Minibinder variants against the Mlr4654 protein

Target, Mlr4654 from Hyphomicrobiales (possibly a single domain): MLRLALATLLLATPAHAAEMAFFVKNLRSQAVAVELFSRNRETVWPGGDSVFLIQPGSQKSVPISCNPGESICYGAWVNGNDQINAGVGPDNDQPCDNCCFICVEKTTETIDLVP

Starting minibinder, 94 residues: GRVFLTDAERAALYDDIEAQAAAQGIDARVFYALPDPNRQAVMAYLESPEEIPVIKRVIKETYADHGVPEDLIESLELEYDEEDGLLAAHIQLL

The predicted pose of the binder on its target:
Amino acid sequence: MLRLALATLLLATPAHAAEMAFFVKNLRSQAVAVELFSRNRETVWPGGDSVFLIQPGSQKSVPISCNPGESICYGAWVNGNDQINAGVGPDNDQPCDNCCFICVEKTTETIDLVP
Amino acid sequence: GRVFLTDAERAALYDDIEAQAAAQGIDARVFYALPDPNRQAVMAYLESPEEIPVIKRVIKETYADHGVPEDLIESLELEYDEEDGLLAAHIQLL
């Protein structure tokens, strides 16, 4: 019995990844480490035990790939001293009203890291 | 100089920047702020810092071709991250 089963591939049009950019300005006198956290899945940026490291008074533009509509929050801390932190914190566990952004294709968001 | 572009004119500008960079072998993408899309950034992955003058010329010429005045084009702020090979060029049209 030879069965040629043509599986009809129902390709749902996948929600394609979007790209957005964060413009991170370090207005502090110390280097600041930053991670971005998805609130919708287990993704972090940059990932792999890495952080975005922004030198004092410097800025960094960070493009990321994200799912459209995904909520992305920042955590930031003084490099070497995570007791001085901002956003949702180094462990993504602090409340913050203005630290989360929606993934929208081709958009930018600015994060000012103030003293 | 102020520039007022419709949504369609901005979309055409973004596509043209990306296409002109690609013609030079450079992967470039245009990003914009909301609700103010006049704040824009062109981001490009460069194989070496020797491509900086190339992508800078592409960006400036393409903005000019789309009616952006030279004084705004001269205000482009560039940053280059050597570790990631990533150039960002920031402009404010209003």

The site comprises the target's strand residues Glu19, Met20, Ala21, Phe23, Gln59, Lys60, Ser61, Pro63, Thr107, Thr108 and Thr110, and its loop residues Val104, Glu105 and Lys106. The binder faces them mainly with its own strands. Every mutation is in the binder, and each round builds on and is compared with the best design so far. All structures and effects described here are computed predictions, untested by experiment.

1. Binder Arg39, on strand 2, hydrogen-bonds to target Thr110; what does Arg39→His do? Predicted stability stays about the same, and the mutation is not kept. Histidine only grazes target Phe23, Thr108 and Thr110. Elsewhere the binder loses contacts with Thr108 and gains packing on Lys60. The arginine's bond seems to matter little.

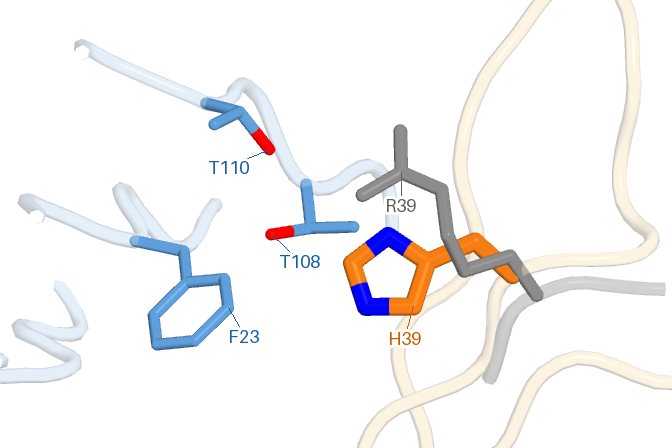
Arg39→His near target Phe23, Thr108 and Thr110, with the old side chain gray, the new one orange and target residues blue. The close-ups each come from a single predicted structure, whose polar contacts are dashed; a bond that most other predictions lack is treated as absent in the text.

2. What follows from Ala88→Ser, on strand 4, where alanine scarcely reaches target Ser61? The mutation is predicted to stabilize the complex and is carried forward. Ser88 hydrogen-bonds to Ser61, and binder Met43 gains packing on target Ala21, while binder Glu79 and Ala33 lose their bonds to Ser61 and Thr108, respectively. A small hydroxyl probably suits the target serine opposite.

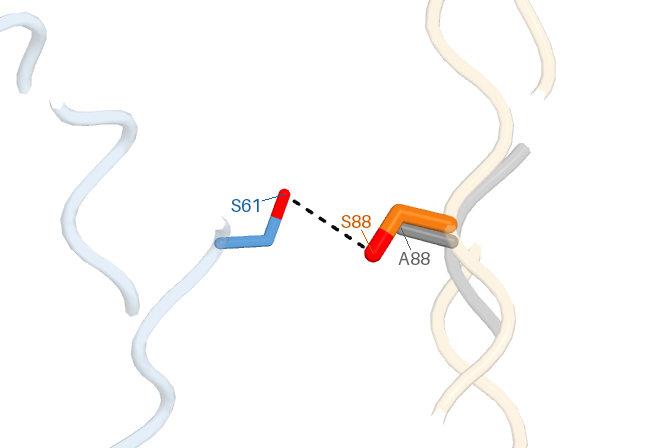
Ala88→Ser beside target Ser61.

3. Binder Glu79, on strand 3, rests against target Gln59, and Leu86, on strand 4, against Ser61 and Pro63; how does Glu79→Leu/Leu86→Asp fare? The pair is predicted to destabilize the complex greatly. No reliable binding arrangement emerges. A charge beside the nonpolar proline ring may be costly, but either mutation could be responsible.

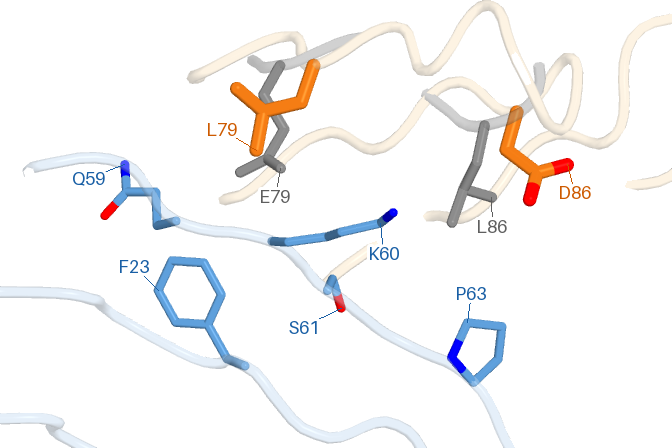
Glu79→Leu/Leu86→Asp with target Phe23, Gln59, Lys60, Ser61 and Pro63.

4. Binder Tyr32, on strand 1, pairs its backbone with target Lys106 and Thr108 and leans on Lys106; what is the effect of Tyr32→Lys? A large destabilization is predicted, and the binder cannot be placed with confidence. The ring probably supports the strand pairing, and a lysine may also be repelled by Lys106.

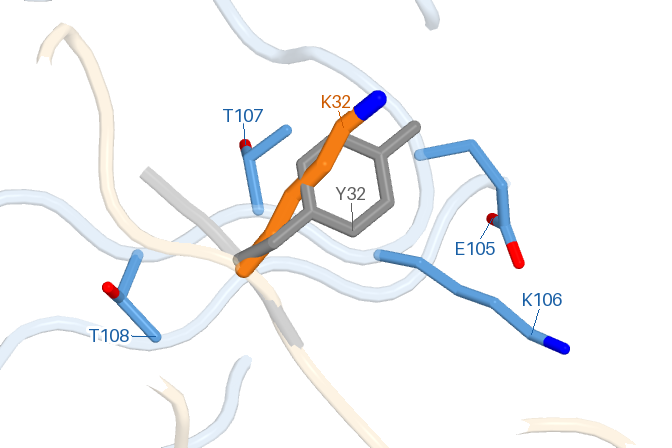
Tyr32→Lys with target Glu105, Lys106, Thr107 and Thr108.

5. What about Leu86→Met/His90→Phe on strand 4, where leucine meets target Ser61 and Pro63, and histidine lies against Phe23 and hydrogen-bonds to Ser61? Together they are predicted to destabilize the complex. Met86 retains Pro63 and Phe90 retains Phe23, but neither engages Ser61, which may account for the loss.

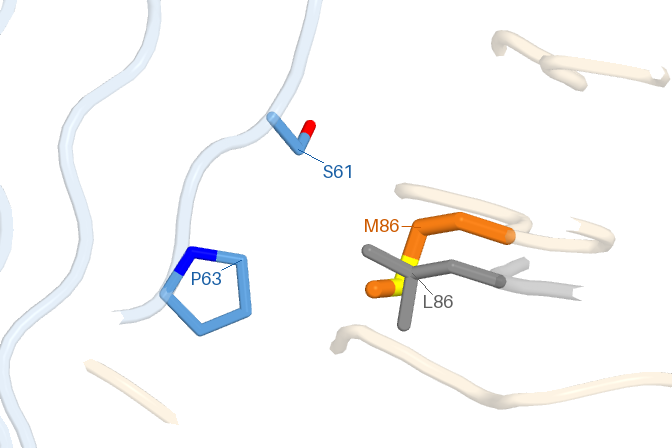
Leu86→Met beside target Ser61 and Pro63.

6. With binder Glu79 against target Gln59, and Leu86 against Ser61 and Pro63, what does Glu79→Asp/Leu86→Lys bring? The predicted complex is far less stable, with no dependable bound geometry. As in round 3, a charge at position 86 is a plausible cause, but position 79 again changes with it.

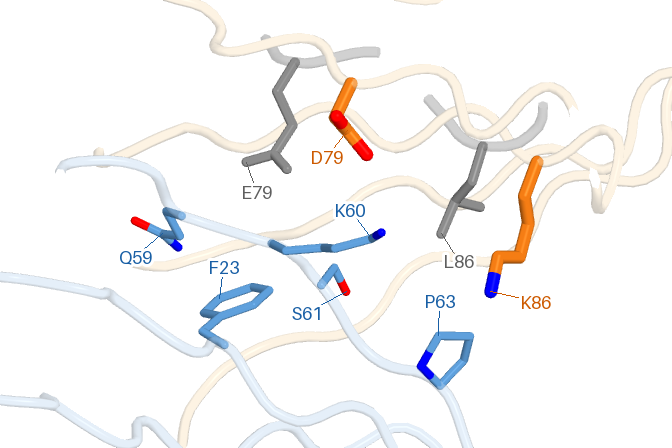
Glu79→Asp/Leu86→Lys with target Phe23, Gln59, Lys60, Ser61 and Pro63.

7. Binder Tyr14, on helix 1, has no lasting target contact, while Val30, on strand 1, makes a backbone hydrogen bond to target Lys106; how does Tyr14→Phe/Val30→Ala compare? It is predicted to stabilize the complex, and both mutations are kept. Phe14 brushes Lys106, and Ala30 preserves the bond. Binder Ala41 and Met43 now reach target Phe23, while binder Phe31 leaves Thr107. The sheet may settle differently, though neither mutation can be credited alone.

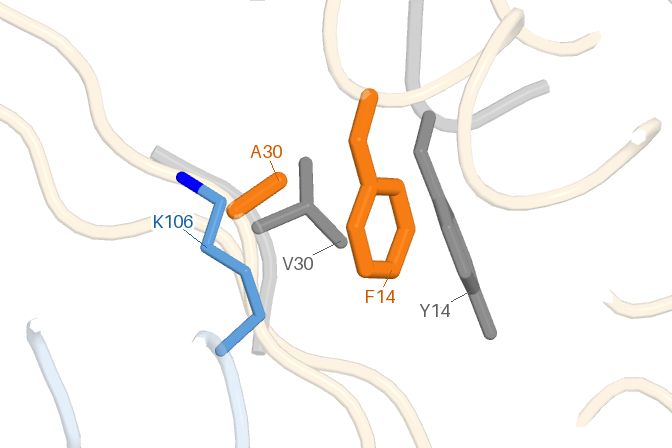
Tyr14→Phe/Val30→Ala near target Lys106.

8. What happens with Phe31→Leu/Tyr32→Ser, given that Phe31 covers target Glu19, Met20, Ala21, Lys106 and Thr108, and Tyr32 adds packing on Lys106 and Thr107 to its backbone pairing? The prediction is a severe destabilization. Leu31 reaches Thr107 but gives up Glu19 and Ala21, Ser32 keeps only the pairing, and binder Ala30 loses its bond to Lys106. Backbone pairing apparently needs the support of large side chains here.

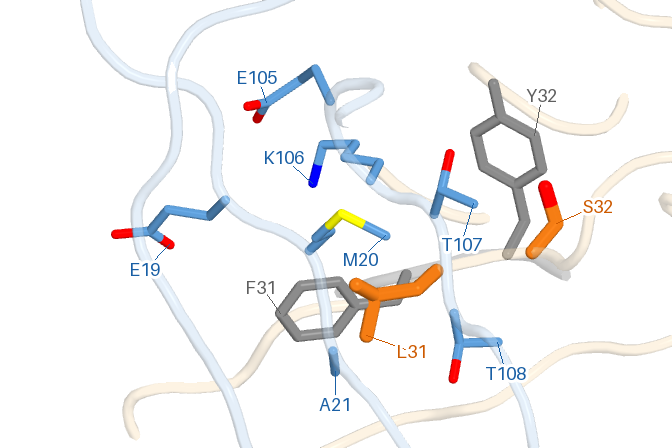
Phe31→Leu/Tyr32→Ser with target Glu19 to Ala21 and Glu105 to Thr108.

9. Binder Arg39 now only skims target Thr110; does Arg39→Asn matter? Predicted stability is essentially unchanged, so arginine stays. Asparagine makes no persistent target contact, which suggests there is little to lose here.

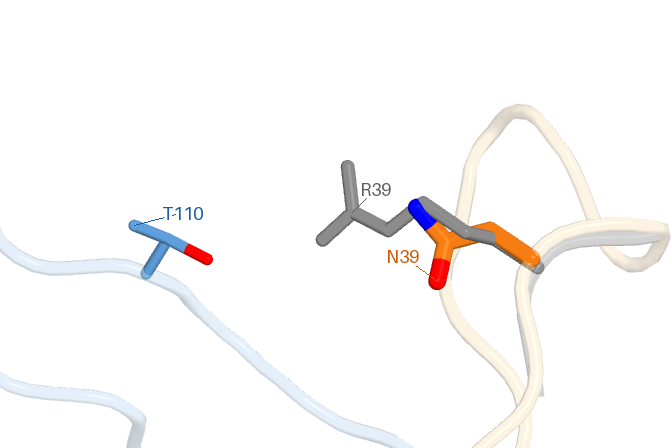
Arg39→Asn near target Thr110.

10. Binder Asp84, in a loop, forms a salt bridge with target Lys60; what does Asp84→Glu change? The complex is predicted to be about as stable as before, and aspartate remains. The longer glutamate hardly meets Lys60, so this bridge appears dispensable.

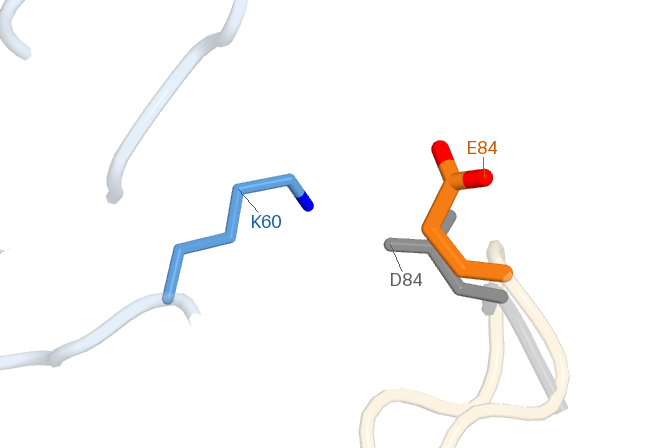
Asp84→Glu beside target Lys60.

11. How does Ala30→Ile/Leu86→Asn fare, where the alanine's backbone bonds to target Lys106 and the leucine sits on Ser61 and Pro63? It is predicted to destabilize the complex sharply. Ile30 merely grazes Lys106, Asn86 has no steady partner, and binder Met43 leaves target Phe23. Bulk at position 30, polarity at 86, or both may be at fault.

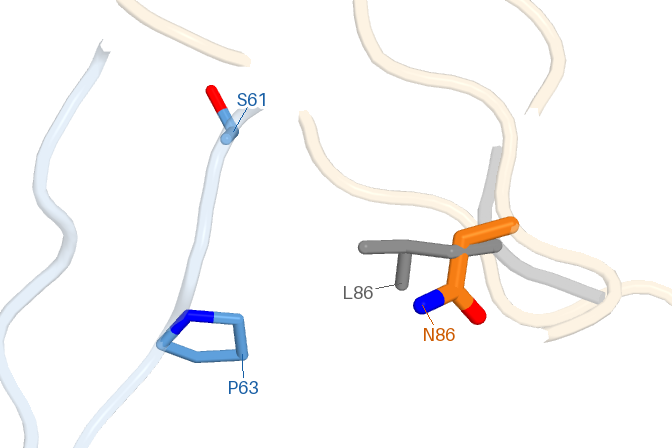
Leu86→Asn with target Ser61 and Pro63.

12. Binder Arg39 lightly touches target Thr110, and Asp84 bridges to Lys60; what comes of Arg39→Leu/Asp84→Tyr? Predicted stability falls steeply. Leu39 has no lasting contact and Tyr84 only brushes Lys60. Binder Ala41 and Met43 lose target Phe23, and Met43 also loses Pro63. Since rounds 9 and 10 shed the same direct contacts harmlessly, the disturbed packing is the likelier cause.

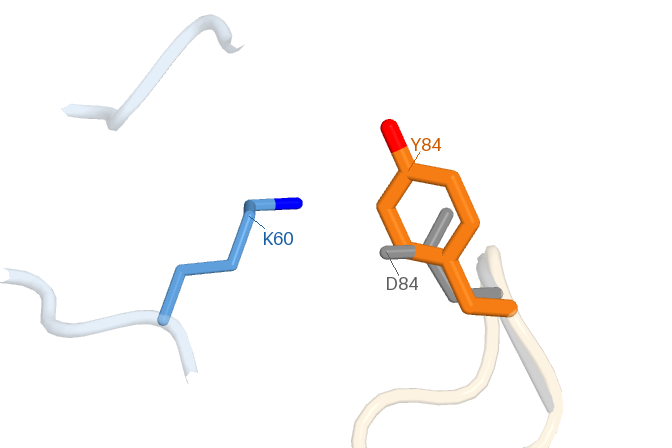
Asp84→Tyr beside target Lys60.

13. Binder Met43, on strand 2, lies across target Ala21, Phe23, Ser61 and Pro63; what does Met43→Leu do? This mutation is predicted to stabilize the complex and joins the best design so far. Leucine keeps all those partners except Ala21, so the contacts alone do not explain the gain. A less flexible side chain may cost less to hold in place.

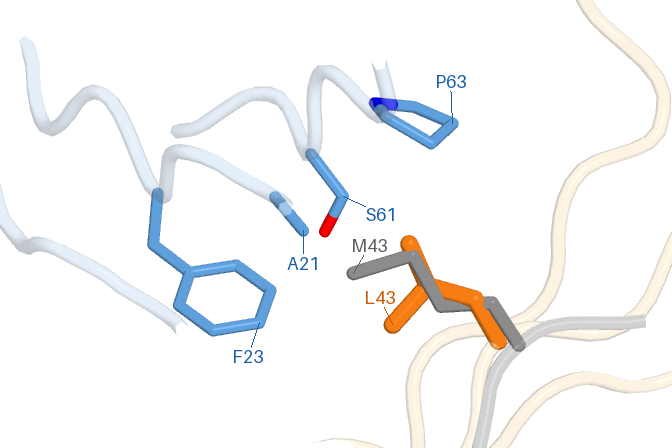
Met43→Leu with target Ala21, Phe23, Ser61 and Pro63.

14. Binder Ser88 hydrogen-bonds to target Ser61; what is the effect of Ser88→Ala in this setting? A strong destabilization is predicted. Alanine barely reaches Ser61, and no other contact changes, pointing to the hydroxyl as the useful feature.

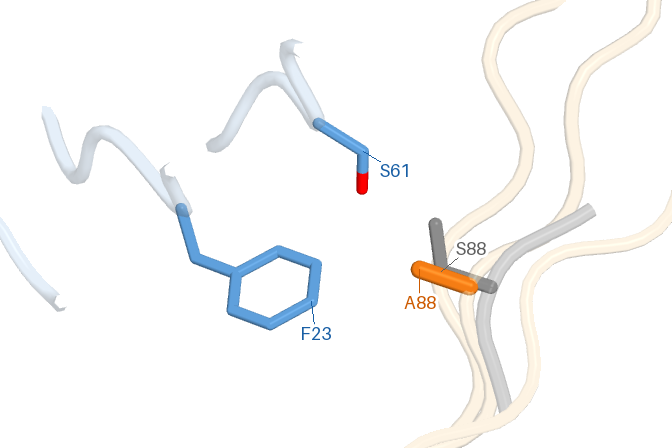
Ser88→Ala with target Phe23 and Ser61.

15. What of Phe4→His/Ser88→Ala, which changes a loop residue without steady target contact along with the serine bonded to target Ser61? The pair is predicted to destabilize the complex heavily. His4 makes no regular contact either, and the Ser61 bond is gone. Judging by round 14, the alanine is enough to explain this.

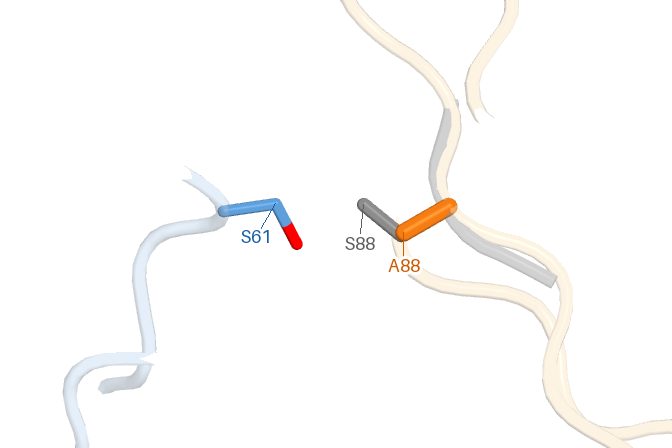
Ser88→Ala beside target Ser61.

16. In the best design so far, Arg39 again hydrogen-bonds to target Thr110; how does Arg39→Asn compare now? No appreciable change in stability is predicted, and arginine is retained. Asparagine has no steady hold on the target, further suggesting that the bond is optional.

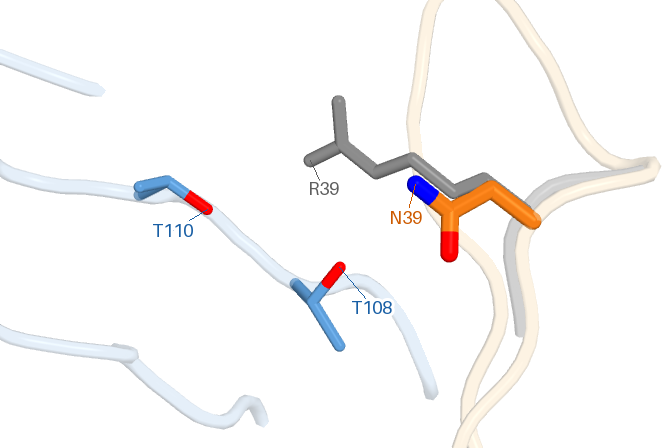
Arg39→Asn near target Thr108 and Thr110.

17. Binder Ala33, on strand 1, grazes target Thr108, and Leu86 rests on Ser61 and Pro63; what results from Ala33→Ser/Leu86→Ala? Predicted stability holds roughly level, and neither mutation is adopted. Ser33 still grazes Thr108, while Ala86 loses contact. Binder Leu43 leaves target Phe23, and Ser88 trades its Ser61 bond for packing on Phe23. That packing may compensate, along with binder Leu34 reaching target Val104 and binder Glu83 forming a salt bridge with Lys60.

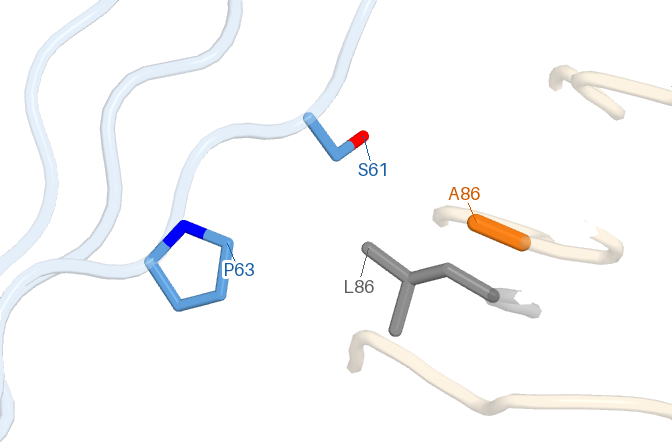
Leu86→Ala with target Ser61 and Pro63.

18. Binder Arg29, on strand 1, lies against target Glu19 in a salt bridge, while Tyr32 pairs with Lys106 and Thr108 and packs against Lys106 and Thr107; what does Arg29→Met/Tyr32→Arg do? It is predicted to destabilize the complex greatly, leaving no trustworthy placement. Round 4 suggests that a positive residue replacing Tyr32 could suffice, though losing the bridge may contribute.

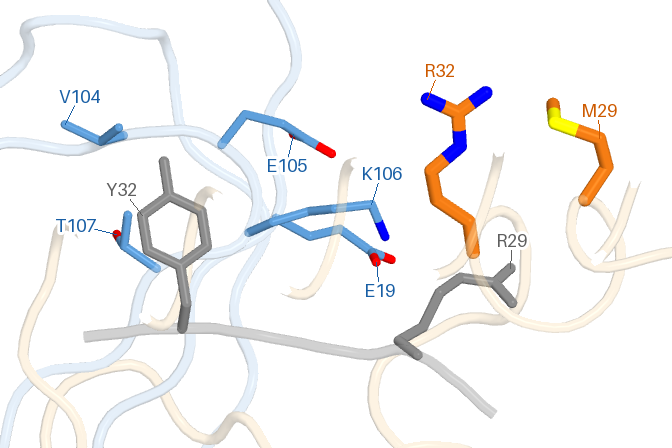
Arg29→Met/Tyr32→Arg laid onto the earlier design's pose, with target Glu19 and Val104 to Thr107.

The best design overall is that of round 13, which carries Tyr14→Phe/Val30→Ala/Met43→Leu/Ala88→Ser. Its interface is modelled with confidence, and its complex is predicted to be far more stable than the starting one.

Its sequence: GRVFLTDAERAALFDDIEAQAAAQGIDARAFYALPDPNRQAVLAYLESPEEIPVIKRVIKETYADHGVPEDLIESLELEYDEEDGLLSAHIQLL

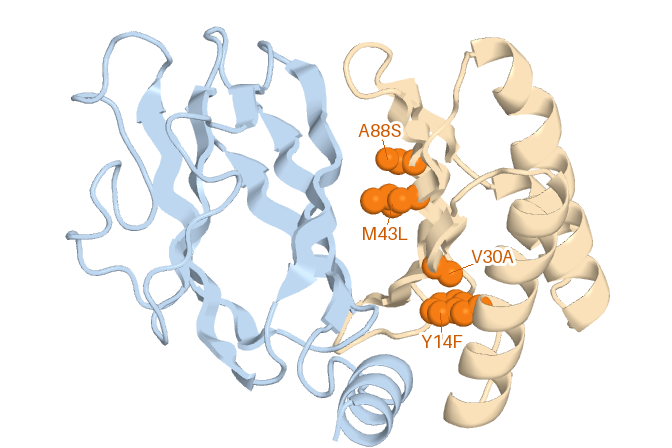
The whole final complex, with the target pale blue, the binder pale orange and side chains that differ from the start as orange spheres.

Against this target, the predictions favor a binder strand that pairs with target Lys106 and Thr108 and carries aromatic side chains at positions 31 and 32. Over target Phe23, Ser61 and Pro63, they favor nonpolar packing from binder Ala41, Leu43 and Leu86, with His90 against Phe23 and a small hydroxyl at 88 to meet Ser61. Binder Phe14 and Ala30 are favored as a pair.

Around this core, binder Glu18, Arg29 and Asp81 form salt bridges with target Lys106, Glu19 and Lys60, respectively, though no round isolates their worth. Binder positions 39 and 84 tolerate the polar replacements tried, and 86 tolerates alanine alongside Ser33.

The predictions argue most directly against lysine at binder position 32 and alanine at 88. On the less certain evidence of paired mutations, they also disfavor other nonaromatic residues at 31 and 32, a charge or asparagine at 86, isoleucine at 30, Met86 with Phe90, and hydrophobic residues at 39 and 84 together.